Side-chain substitutions in a nanobody designed against the mannitol repressor

The target is the mannitol repressor of Enterobacteriaceae, or possibly one domain of it. Its binding site is largely helical, with a hydrophobic patch bordered by charged side chains and a loop. The binder is a 123-residue nanobody (VHH). All structures and binding effects described here are predictions from computer models of the interface, not measurements.

Target sequence: MKKIGQSLGEYMDMIEATDDELSVVIKGHYGLEDIIEKILTVSIPSSDALDFKRITFILKVDLLISLGVLDRTFKPMFNFINSIRNKFAHNPYSLFEEKDAVKIKTILMQQKVFNHLLLNSIQPKDVLKDSLCCAYALIEAILKNKYKEIHAAKLVNERVIKILGPVEKPEQRVRREAFYKKVEDELRVIYPELYN

Starting nanobody sequence: QVQLQESGGGLVQAGSSLRLACAATGSDSTFFRNGWYRQAPGKQRGMVAIIFPSRSKIYADSVKGRFTISRDNAKNTVYLQMNSLKPEDTATYYCHAADITYEGGEDYNPEYWGQGTQVTVSS

Computed backbone of the complex, before any changes:
């Protein structure tokens, strides 16, 4: 059953509580894919036409980039995380080695948003966990911004309808209203403070 | 407006313990990274402890084994447990937080500082 609404704090607590590298990689990647799917769901009006089970992790990242939601310079980070998940899925005795830690740190240090947050750590397991949390924090920030944009667009659209009256077909309005309700219901669960 | 407020400081005798807390208001998310810094009169502000999302922690050499940083993400609160306090630990202690934002296609890592709480350790 897919969990609805995992905050950054909940993700960090899950990663923190997990000692086993295989479990960290699998759970960490699953959590990233889940929040990426949420952005896709709210960014695509008829997203229920997509079968996310048939879409790869990297294709989901490419869709975010194509929608203009995620800057393409972040793709190497997601590629590497996905390659680590595939490594562990292929061989459950895999290790997250020092060379892997150096690689992901190099990728992250190329990004302005991360390069002041990371310190030299010699423990690969800590680097793995921190890197997953970096990726999740970025995507959560993007999701929050996307929800704010949708809410603002809803308010503008309501003002236009009040002034000019409805200009869309009834079935299009029903779909749009269902979309806004879905987004608002999710926002109330994930970020209830926005609705005080 | 994000605000950090330290508490738990005071005057204690050497060998005592104190627990500092840092509560955040005005934040709608968990901070990515937290830390404690201190500044004694006539000295530069220095790192005491940093906690990362992984639970990895960095301590200044002078406090290793005596101080413990922790955080409660549900309460958005960071703690510093200070044991075996020494007169040289006397300083103003500052809470620090760093976050990740993504606004208008630009990536930012805003930082926040508390006002400070005084810890004084007498002989």
């Amino acid at each position: 059953m897919k969990k609805i609404g995992q905050s950054l704090g909940e993700y960090m607590d899950m990663i923190e509580a997990t000692d086993d590298e295989l479990s960290v990689v699998i759970k960490g990647h699953y959590g990233l894919e889940d929040i990426i799917e949420k952005i896709l769901t709210v960014s695509i009006p008829s997203s229920d036409a997509l079968d996310f089970k048939r879409i790869t992790f990297i294709l989901k990242v490419d869709l975010l980039i194509s929608l203009g939601v995620l800057d393409r310079t972040f793709k190497p980070m997601f590629n590497f995380i996905n390659s680590i998940r595939n490594k562990f899925a292929h061989n459950p005795y895999s290790l997250f080695e020092e060379k892997d830690a150096v690689k992901i740190k190099t990728i992250l240090m190329q990004q302005k948003v991360f390069n002041h947050l990371l310190l030299n750590s010699i423990q690969p397991k800590d680097v793995l966990k921190d890197s997953l949390c970096c990726a999740y924090a970025l995507i959560e920030a993007i999701l929050k911004n996307k929800y704010k944009e949708i809410h603002a667009a809803k308010l503008v659209n309501e003002r236009v309808i009040k002034i000019l009256g409805p200009v869309e077909k009834p079935e299009q309005r029903v779909r749009r209203e269902a979309f806004y309700k879905k987004v608002e219901d999710e926002l109330r669960v994930i970020y209830p403070e926005l609705y005080n | 407006q994000v605000q950090l407020q330290e508490s738990g400081g005071g005057l204690v005798q050497a060998g005592s313990s104190l627990r500092l807390a840092c509560a955040a208001t005005g934040s709608d998310s968990t901070f990515f990274r937290n830390g404690w810094y201190r500044q004694a009169p006539g000295k530069q502000r220095g790192m005491v402890a940093i906690i990362f999302p992984s639970r990895s922690k960095i301590y200044a050499d002078s406090v290793k084994g005596r101080f413990t940083i922790s955080r409660d993400n549900a309460k958005n609160t960071v703690y510093l447990q200070m044991n075996s306090l020494k007169p040289e630990d006397t300083a103003t202690y500052y809470c620090h937080a760093a976050d990740i934002t993504y606004e208008g296609g630009e990536d930012y890592n805003p930082e926040y500082w508390g006002q400070g709480t005084q810890v004084t350790v007498s002989s």

Residues are numbered sequentially along each chain, not by an antibody scheme. In the starting model, binder F32 in CDR1 and I100 and Y102 in CDR3 cover a nonpolar stretch of the target that includes V113, F114, L117, A137, L138 and A141. CDR2 lies against target L119 and near the acidic E16 and D130. Each trial substitutes binder residues in the best design so far, called the reference, and is compared with it.

Trial 1 combines F52V in CDR2 with D107E in CDR3. Against the target, this form is predicted to perform on a par with the reference. Valine rests on target L119 as phenylalanine does, and the longer glutamate keeps the aspartate's contacts with target F74 and V113. In this pairing, a smaller hydrophobic group appears sufficient at position 52. The starting design remains the reference.

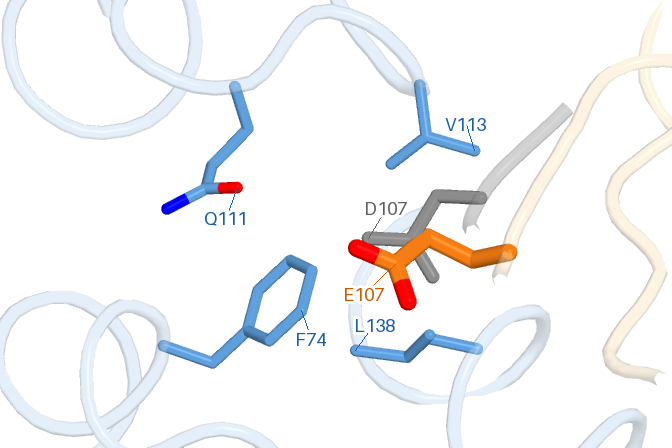
D107E beside target F74, Q111, V113 and L138, with the old side chain in gray, the new one in orange and target residues in blue. These views use one predicted model apiece and draw its polar contacts as dashes; the discussion ignores those that don't recur across predictions.

Trial 2 makes F31N in CDR1 and F52Y in CDR2. The variant is predicted to bind far worse and is dropped. In the reference, F31 only grazes target M12, while F52 lies on L119. The variant cannot be placed on the target with confidence, so it has no reliable contacts to compare. Both substitutions add polarity where there was a plain aromatic ring, but their effects cannot be separated here.

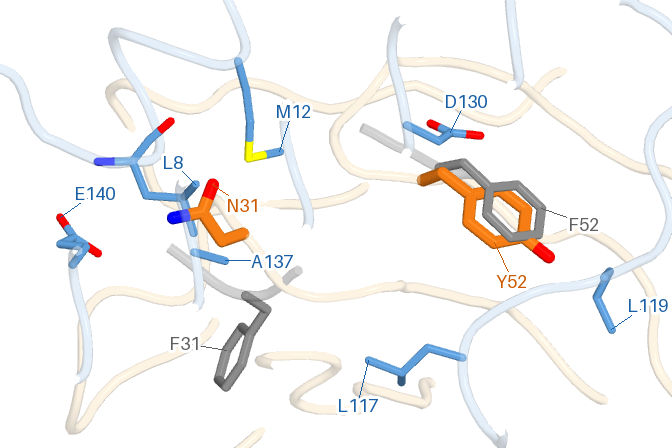
F52Y and F31N laid onto the earlier design's pose, near target M12, L117, L119 and D130.

Trial 3 introduces Y108V in CDR3, and the model has it binding more loosely. The tyrosine makes only marginal contact with target V113, and the valine makes none consistently. Nearby, binder Y102 leaves target A141 for F74 and a backbone hydrogen bond to N145, while binder D107 loses F74. These shifts suggest that Y108 helps shape CDR3. The tyrosine is kept.

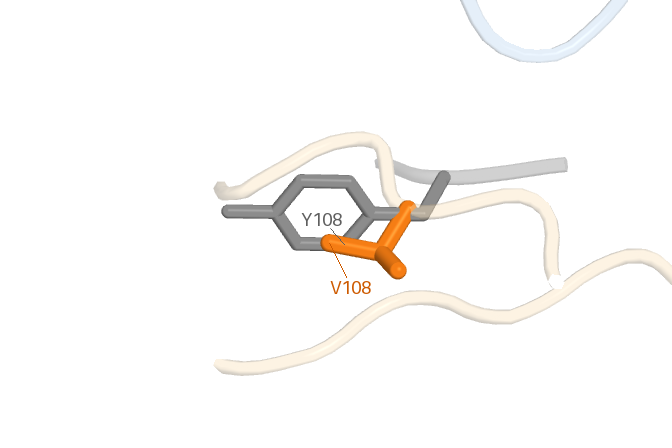
Y108V, with no target residue close enough to be drawn.

Trial 4 tests F31T alone: a far worse binder by prediction, and not retained. Again the slight contact of F31 with target M12 gives way to a complex with no dependable pose. So small a contact does not explain so large a loss. The ring may instead support the CDR1 conformation that presents its neighbours to the target, a job that small polar side chains would do poorly. This would also fit trial 2 without requiring any harm from F52Y.

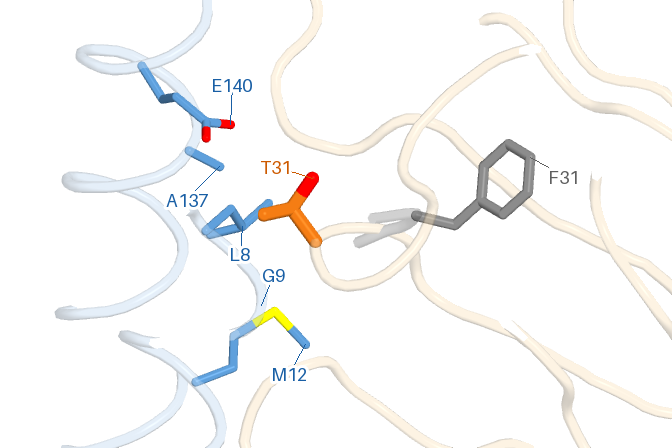
F31T laid onto the earlier design's pose, near target L8, G9, M12, A137 and E140.

Trial 5 pairs T30N in CDR1 with S54T in CDR2 and shows a loss in computed affinity. T30 packs against target G9 and M12, whereas asparagine stays on G9, adding a hydrogen bond to its backbone, but loses M12. S54 touches target D126 and K129 and hydrogen-bonds to D130 through both backbone and side chain. Threonine still touches K129 and D130 but forms neither bond. Either substitution could contribute to the loss, and neither is kept.

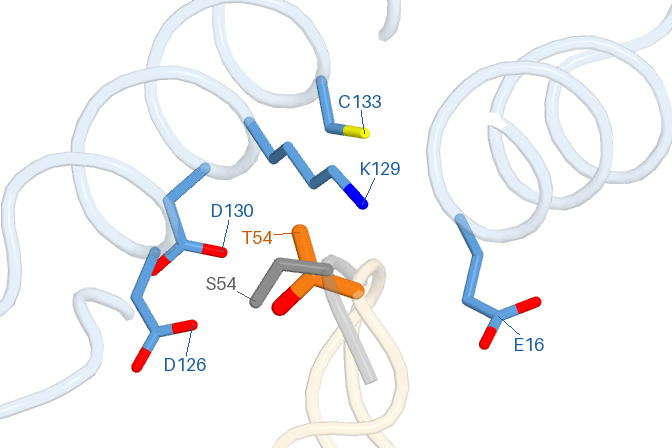
S54T among target E16, D126, K129, D130 and C133.

Trial 6 makes D28E in CDR1, which is expected to perform about as well as the reference. The aspartate forms a salt bridge with target K144 and lies against the like-charged E193. Glutamate loses the bridge and the packing yet remains near E193. The bridge therefore seems to contribute little, perhaps because the neighbouring negative charge offsets it. D28 stays.

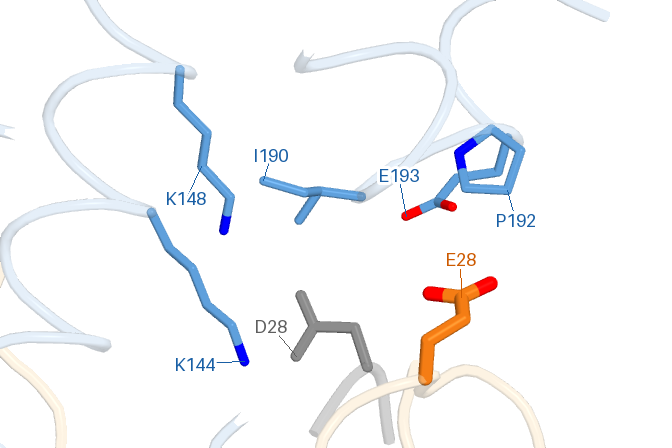
D28E near target K144, K148, I190, P192 and E193.

Trial 7 tests S54T by itself. This variant is predicted to bind worse and is set aside. Threonine keeps a side-chain hydrogen bond to target D130 this time, but the backbone bond and the contact with D126 are gone. Binder F52 also leaves target L119, while binder I58 picks up N120. The added methyl group plausibly hinders the close approach of the CDR2 backbone to D130, which could account for trial 5 as well.

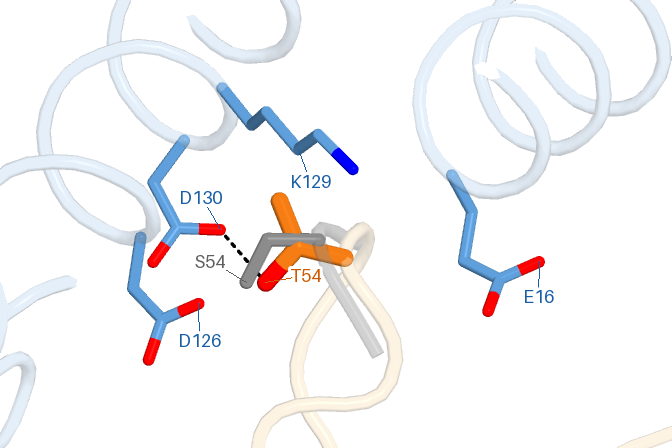
S54T facing target E16, D126, K129 and D130.

Trial 8 combines F32L in CDR1 with S54G in CDR2. The variant is predicted to bind more tightly and becomes the reference. F32 contacts target L117, C133, C134 and A137; leucine keeps L117 and A137 and reaches L8 in place of the cysteines. G54 gives up the serine's side-chain contacts but preserves the backbone hydrogen bond to target D130. Around them, binder T30 gains target L8, F52 gains N120, and P53 moves from M12 and C133 onto D130. Leucine may fit the hydrophobic patch better than a rigid ring, and glycine may let CDR2 settle closer, consistent with the cost of threonine there. Neither substitution can be credited alone, and both are carried forward.

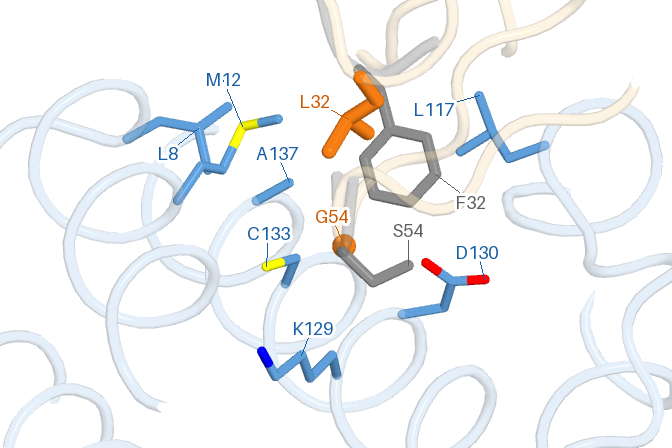
F32L and S54G with target L8, M12, L117, K129, D130, C133 and A137.

Trial 9 makes R33M in CDR1 and R55Y in CDR2: a much worse binder in the model. In the updated reference, R33 packs on target L117 and hydrogen-bonds to the backbone of H116, while R55 forms salt bridges with target D13 and E16. No trustworthy pose emerges for the variant. Methionine cannot donate a side-chain hydrogen bond, and tyrosine puts a bulky ring beside the acidic pair, but the trial does not show which change matters. Both are discarded.

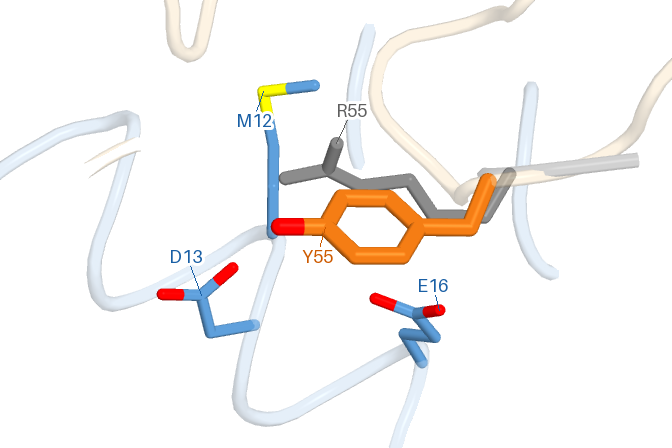
R55Y laid onto the earlier design's pose, beside target M12, D13 and E16.

Trial 10 pairs S29T in CDR1 with Y102R in CDR3 and gives essentially no change in predicted affinity. S29 barely reaches target K144, and threonine has no stable contact. Arginine retains the tyrosine's packing on target A141 and I142 and extends to N145, presumably with its aliphatic stem standing in for the ring. Binder N109 gains target V113, while it and binder E111 lose H116. The reference is unchanged.

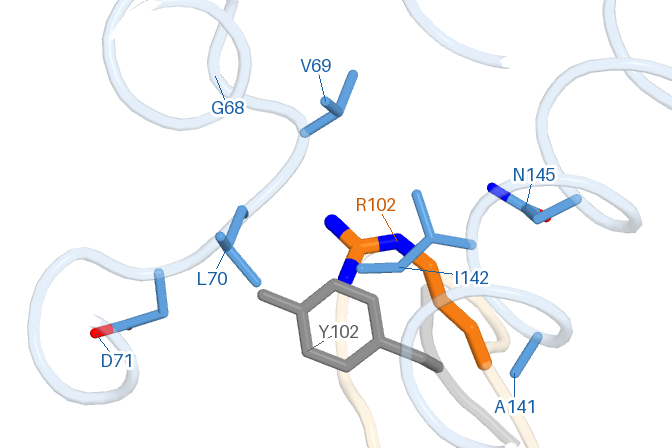
Y102R near target V69, D71, A141, I142 and N145.

Trial 11 introduces A98V in CDR3, a form modelled as level with the reference. Like alanine, valine only brushes target L117. Binder D107 and N109 gain contacts with target F74 and V113 respectively, and binder E111 loses H116. The extra bulk seems to be accommodated without filling useful space, and it is not adopted.

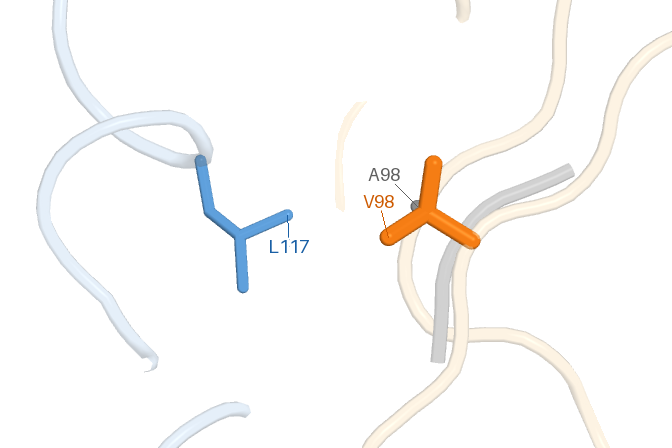
A98V next to target L117.

Trial 12 combines R33P in CDR1 with Y108P in CDR3. The variant is predicted to bind far worse and is dropped. P33 still touches target L117 but lacks the arginine's hydrogen bond to the H116 backbone, and P108 loses the tyrosine's faint contact with V113. Binder L32 also comes away from target L117, and P53 moves from D130 back to M12 and C133. Proline restricts the backbone and could distort either loop. Since replacing Y108 is already unfavorable in trial 3, position 33 need not be solely responsible.

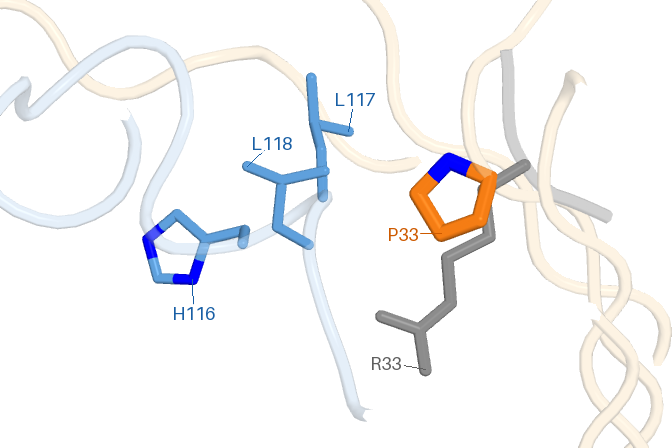
R33P beside target H116, L117 and L118.

Trial 13 makes R33H in CDR1 and P53H in CDR2, and computed binding is much looser. H33 keeps the packing on target L117 without the backbone hydrogen bond. P53 sits on target D130 and C134, whereas H53 contacts M12 instead. Binder F52 loses target L118 and N120, and binder S56 loses D126, suggesting that CDR2 is displaced. The missing bond, the altered loop or both may be at fault. Neither histidine is kept.

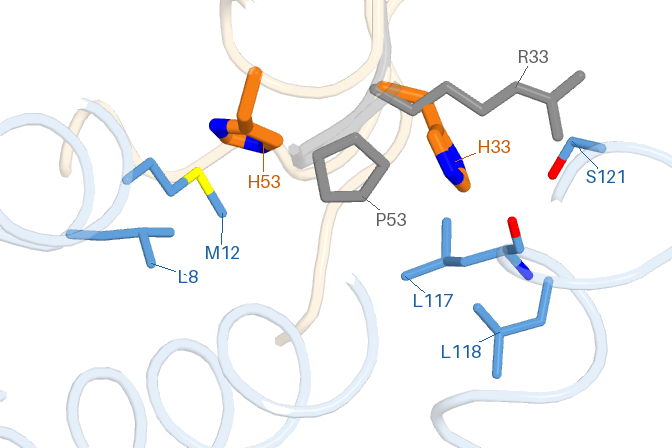
P53H and R33H with the old binder laid onto the new pose, near target L8, M12, L117, L118 and S121.

Trial 14 tests R55G in CDR2: a better predicted binder, which becomes the reference. Arginine's salt bridges with target D13 and E16 disappear, and glycine lies only lightly against E16 and D130. The contacts do not explain the gain. Exposed salt bridges can barely repay the cost of desolvating and ordering a long side chain, and glycine may ease the CDR2 turn. The result also suggests that trial 9 suffers from tyrosine's bulk or from R33M, rather than from losing these bridges.

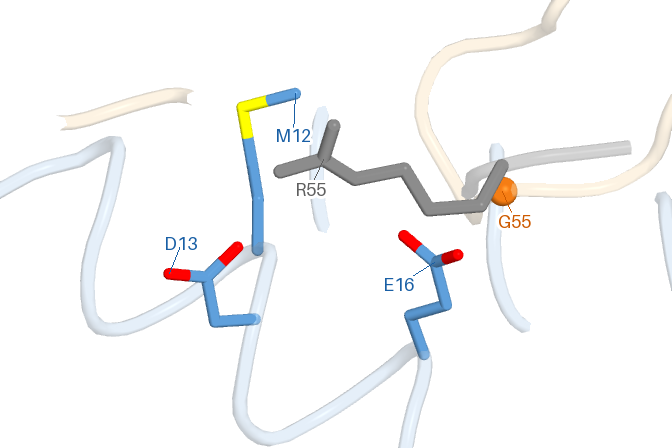
R55G opposite target M12, D13 and E16.

Trial 15 pairs R33Q in CDR1 with A98V in CDR3 and leaves predicted affinity about the same. R33, which in this reference hydrogen-bonds to the backbone of target L117, gives way to a glutamine that packs on L117 and bonds to the backbone of L118. V98 now packs on target H116 and L117, where alanine scarcely reaches L117, while binder L32 loses target L8 and M12. Unlike the earlier variants at position 33, this one visibly keeps a bond to the target backbone, which may matter more than positive charge. The reference stands.

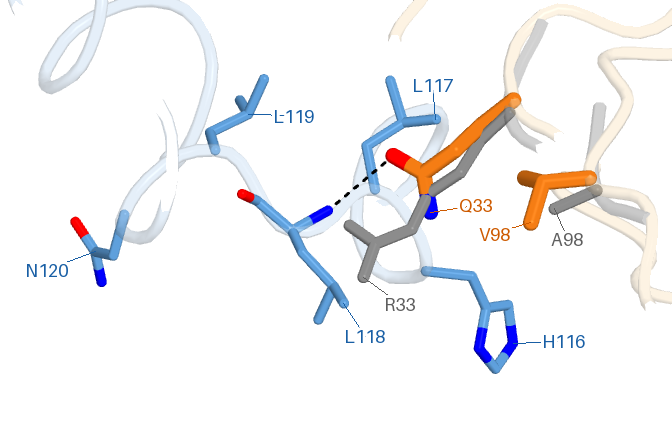
R33Q and A98V along target H116, L117, L118, L119 and N120.

Trial 16 makes I58T in CDR2, and the variant is expected to perform much like the reference. Isoleucine has only a glancing contact with target N120, and threonine has no persistent one. The position appears peripheral enough to accept a smaller, polar side chain. I58 is retained.

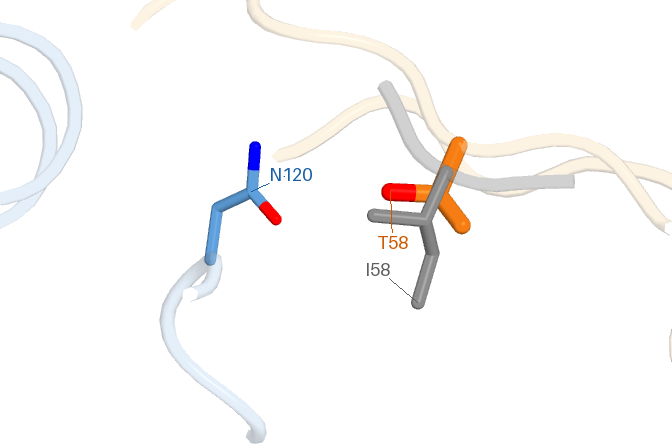
I58T near target N120.

The best design overall is that of trial 14, which carries F32L, S54G and R55G. It is predicted to bind far better than the starting design, with a confidently modelled interface.

Final nanobody sequence: QVQLQESGGGLVQAGSSLRLACAATGSDSTFLRNGWYRQAPGKQRGMVAIIFPGGSKIYADSVKGRFTISRDNAKNTVYLQMNSLKPEDTATYYCHAADITYEGGEDYNPEYWGQGTQVTVSS

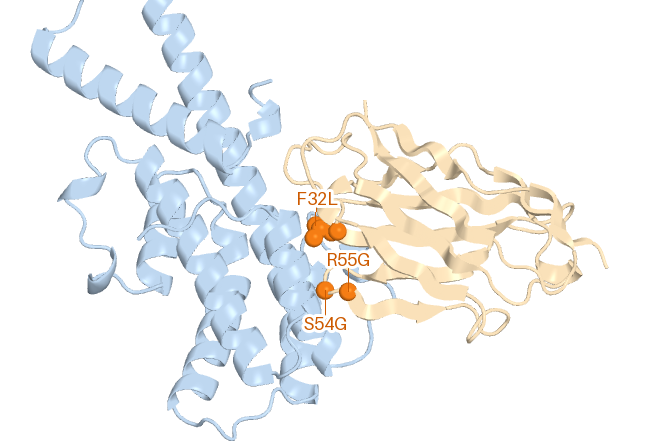
The whole final complex, with the target in pale blue, the binder in pale orange and the side chains that differ from the start as orange spheres.

For this target, the predictions favor hydrophobic coverage of the central patch. In the final model, binder L32 lies on target L8, M12, L117, C133 and A137, binder I100 on V113, F114 and A137, and binder Y102 on L138, A141 and I142. Binder F52 covers target L119, although valine there and arginine at 102 are each tolerated in paired substitutions. Position 33 appears to need a long hydrogen-bond donor, arginine or glutamine, that reaches the target backbone from H116 to L118. In CDR2, the models favor P53 followed by glycines at 54 and 55, with the backbone of 54 bonded to target D130.

The predictions argue against threonine at binder position 54 and against replacing the aromatic F31 or Y108 with small side chains, even though both residues hardly touch the target. Proline, histidine and methionine at 33 occur only in pairs that fare badly and warrant caution. Salt bridges from binder positions 28 and 55 appear dispensable, and the conservative changes tried at 29, 58, 98 and 107 offer no predicted advantage.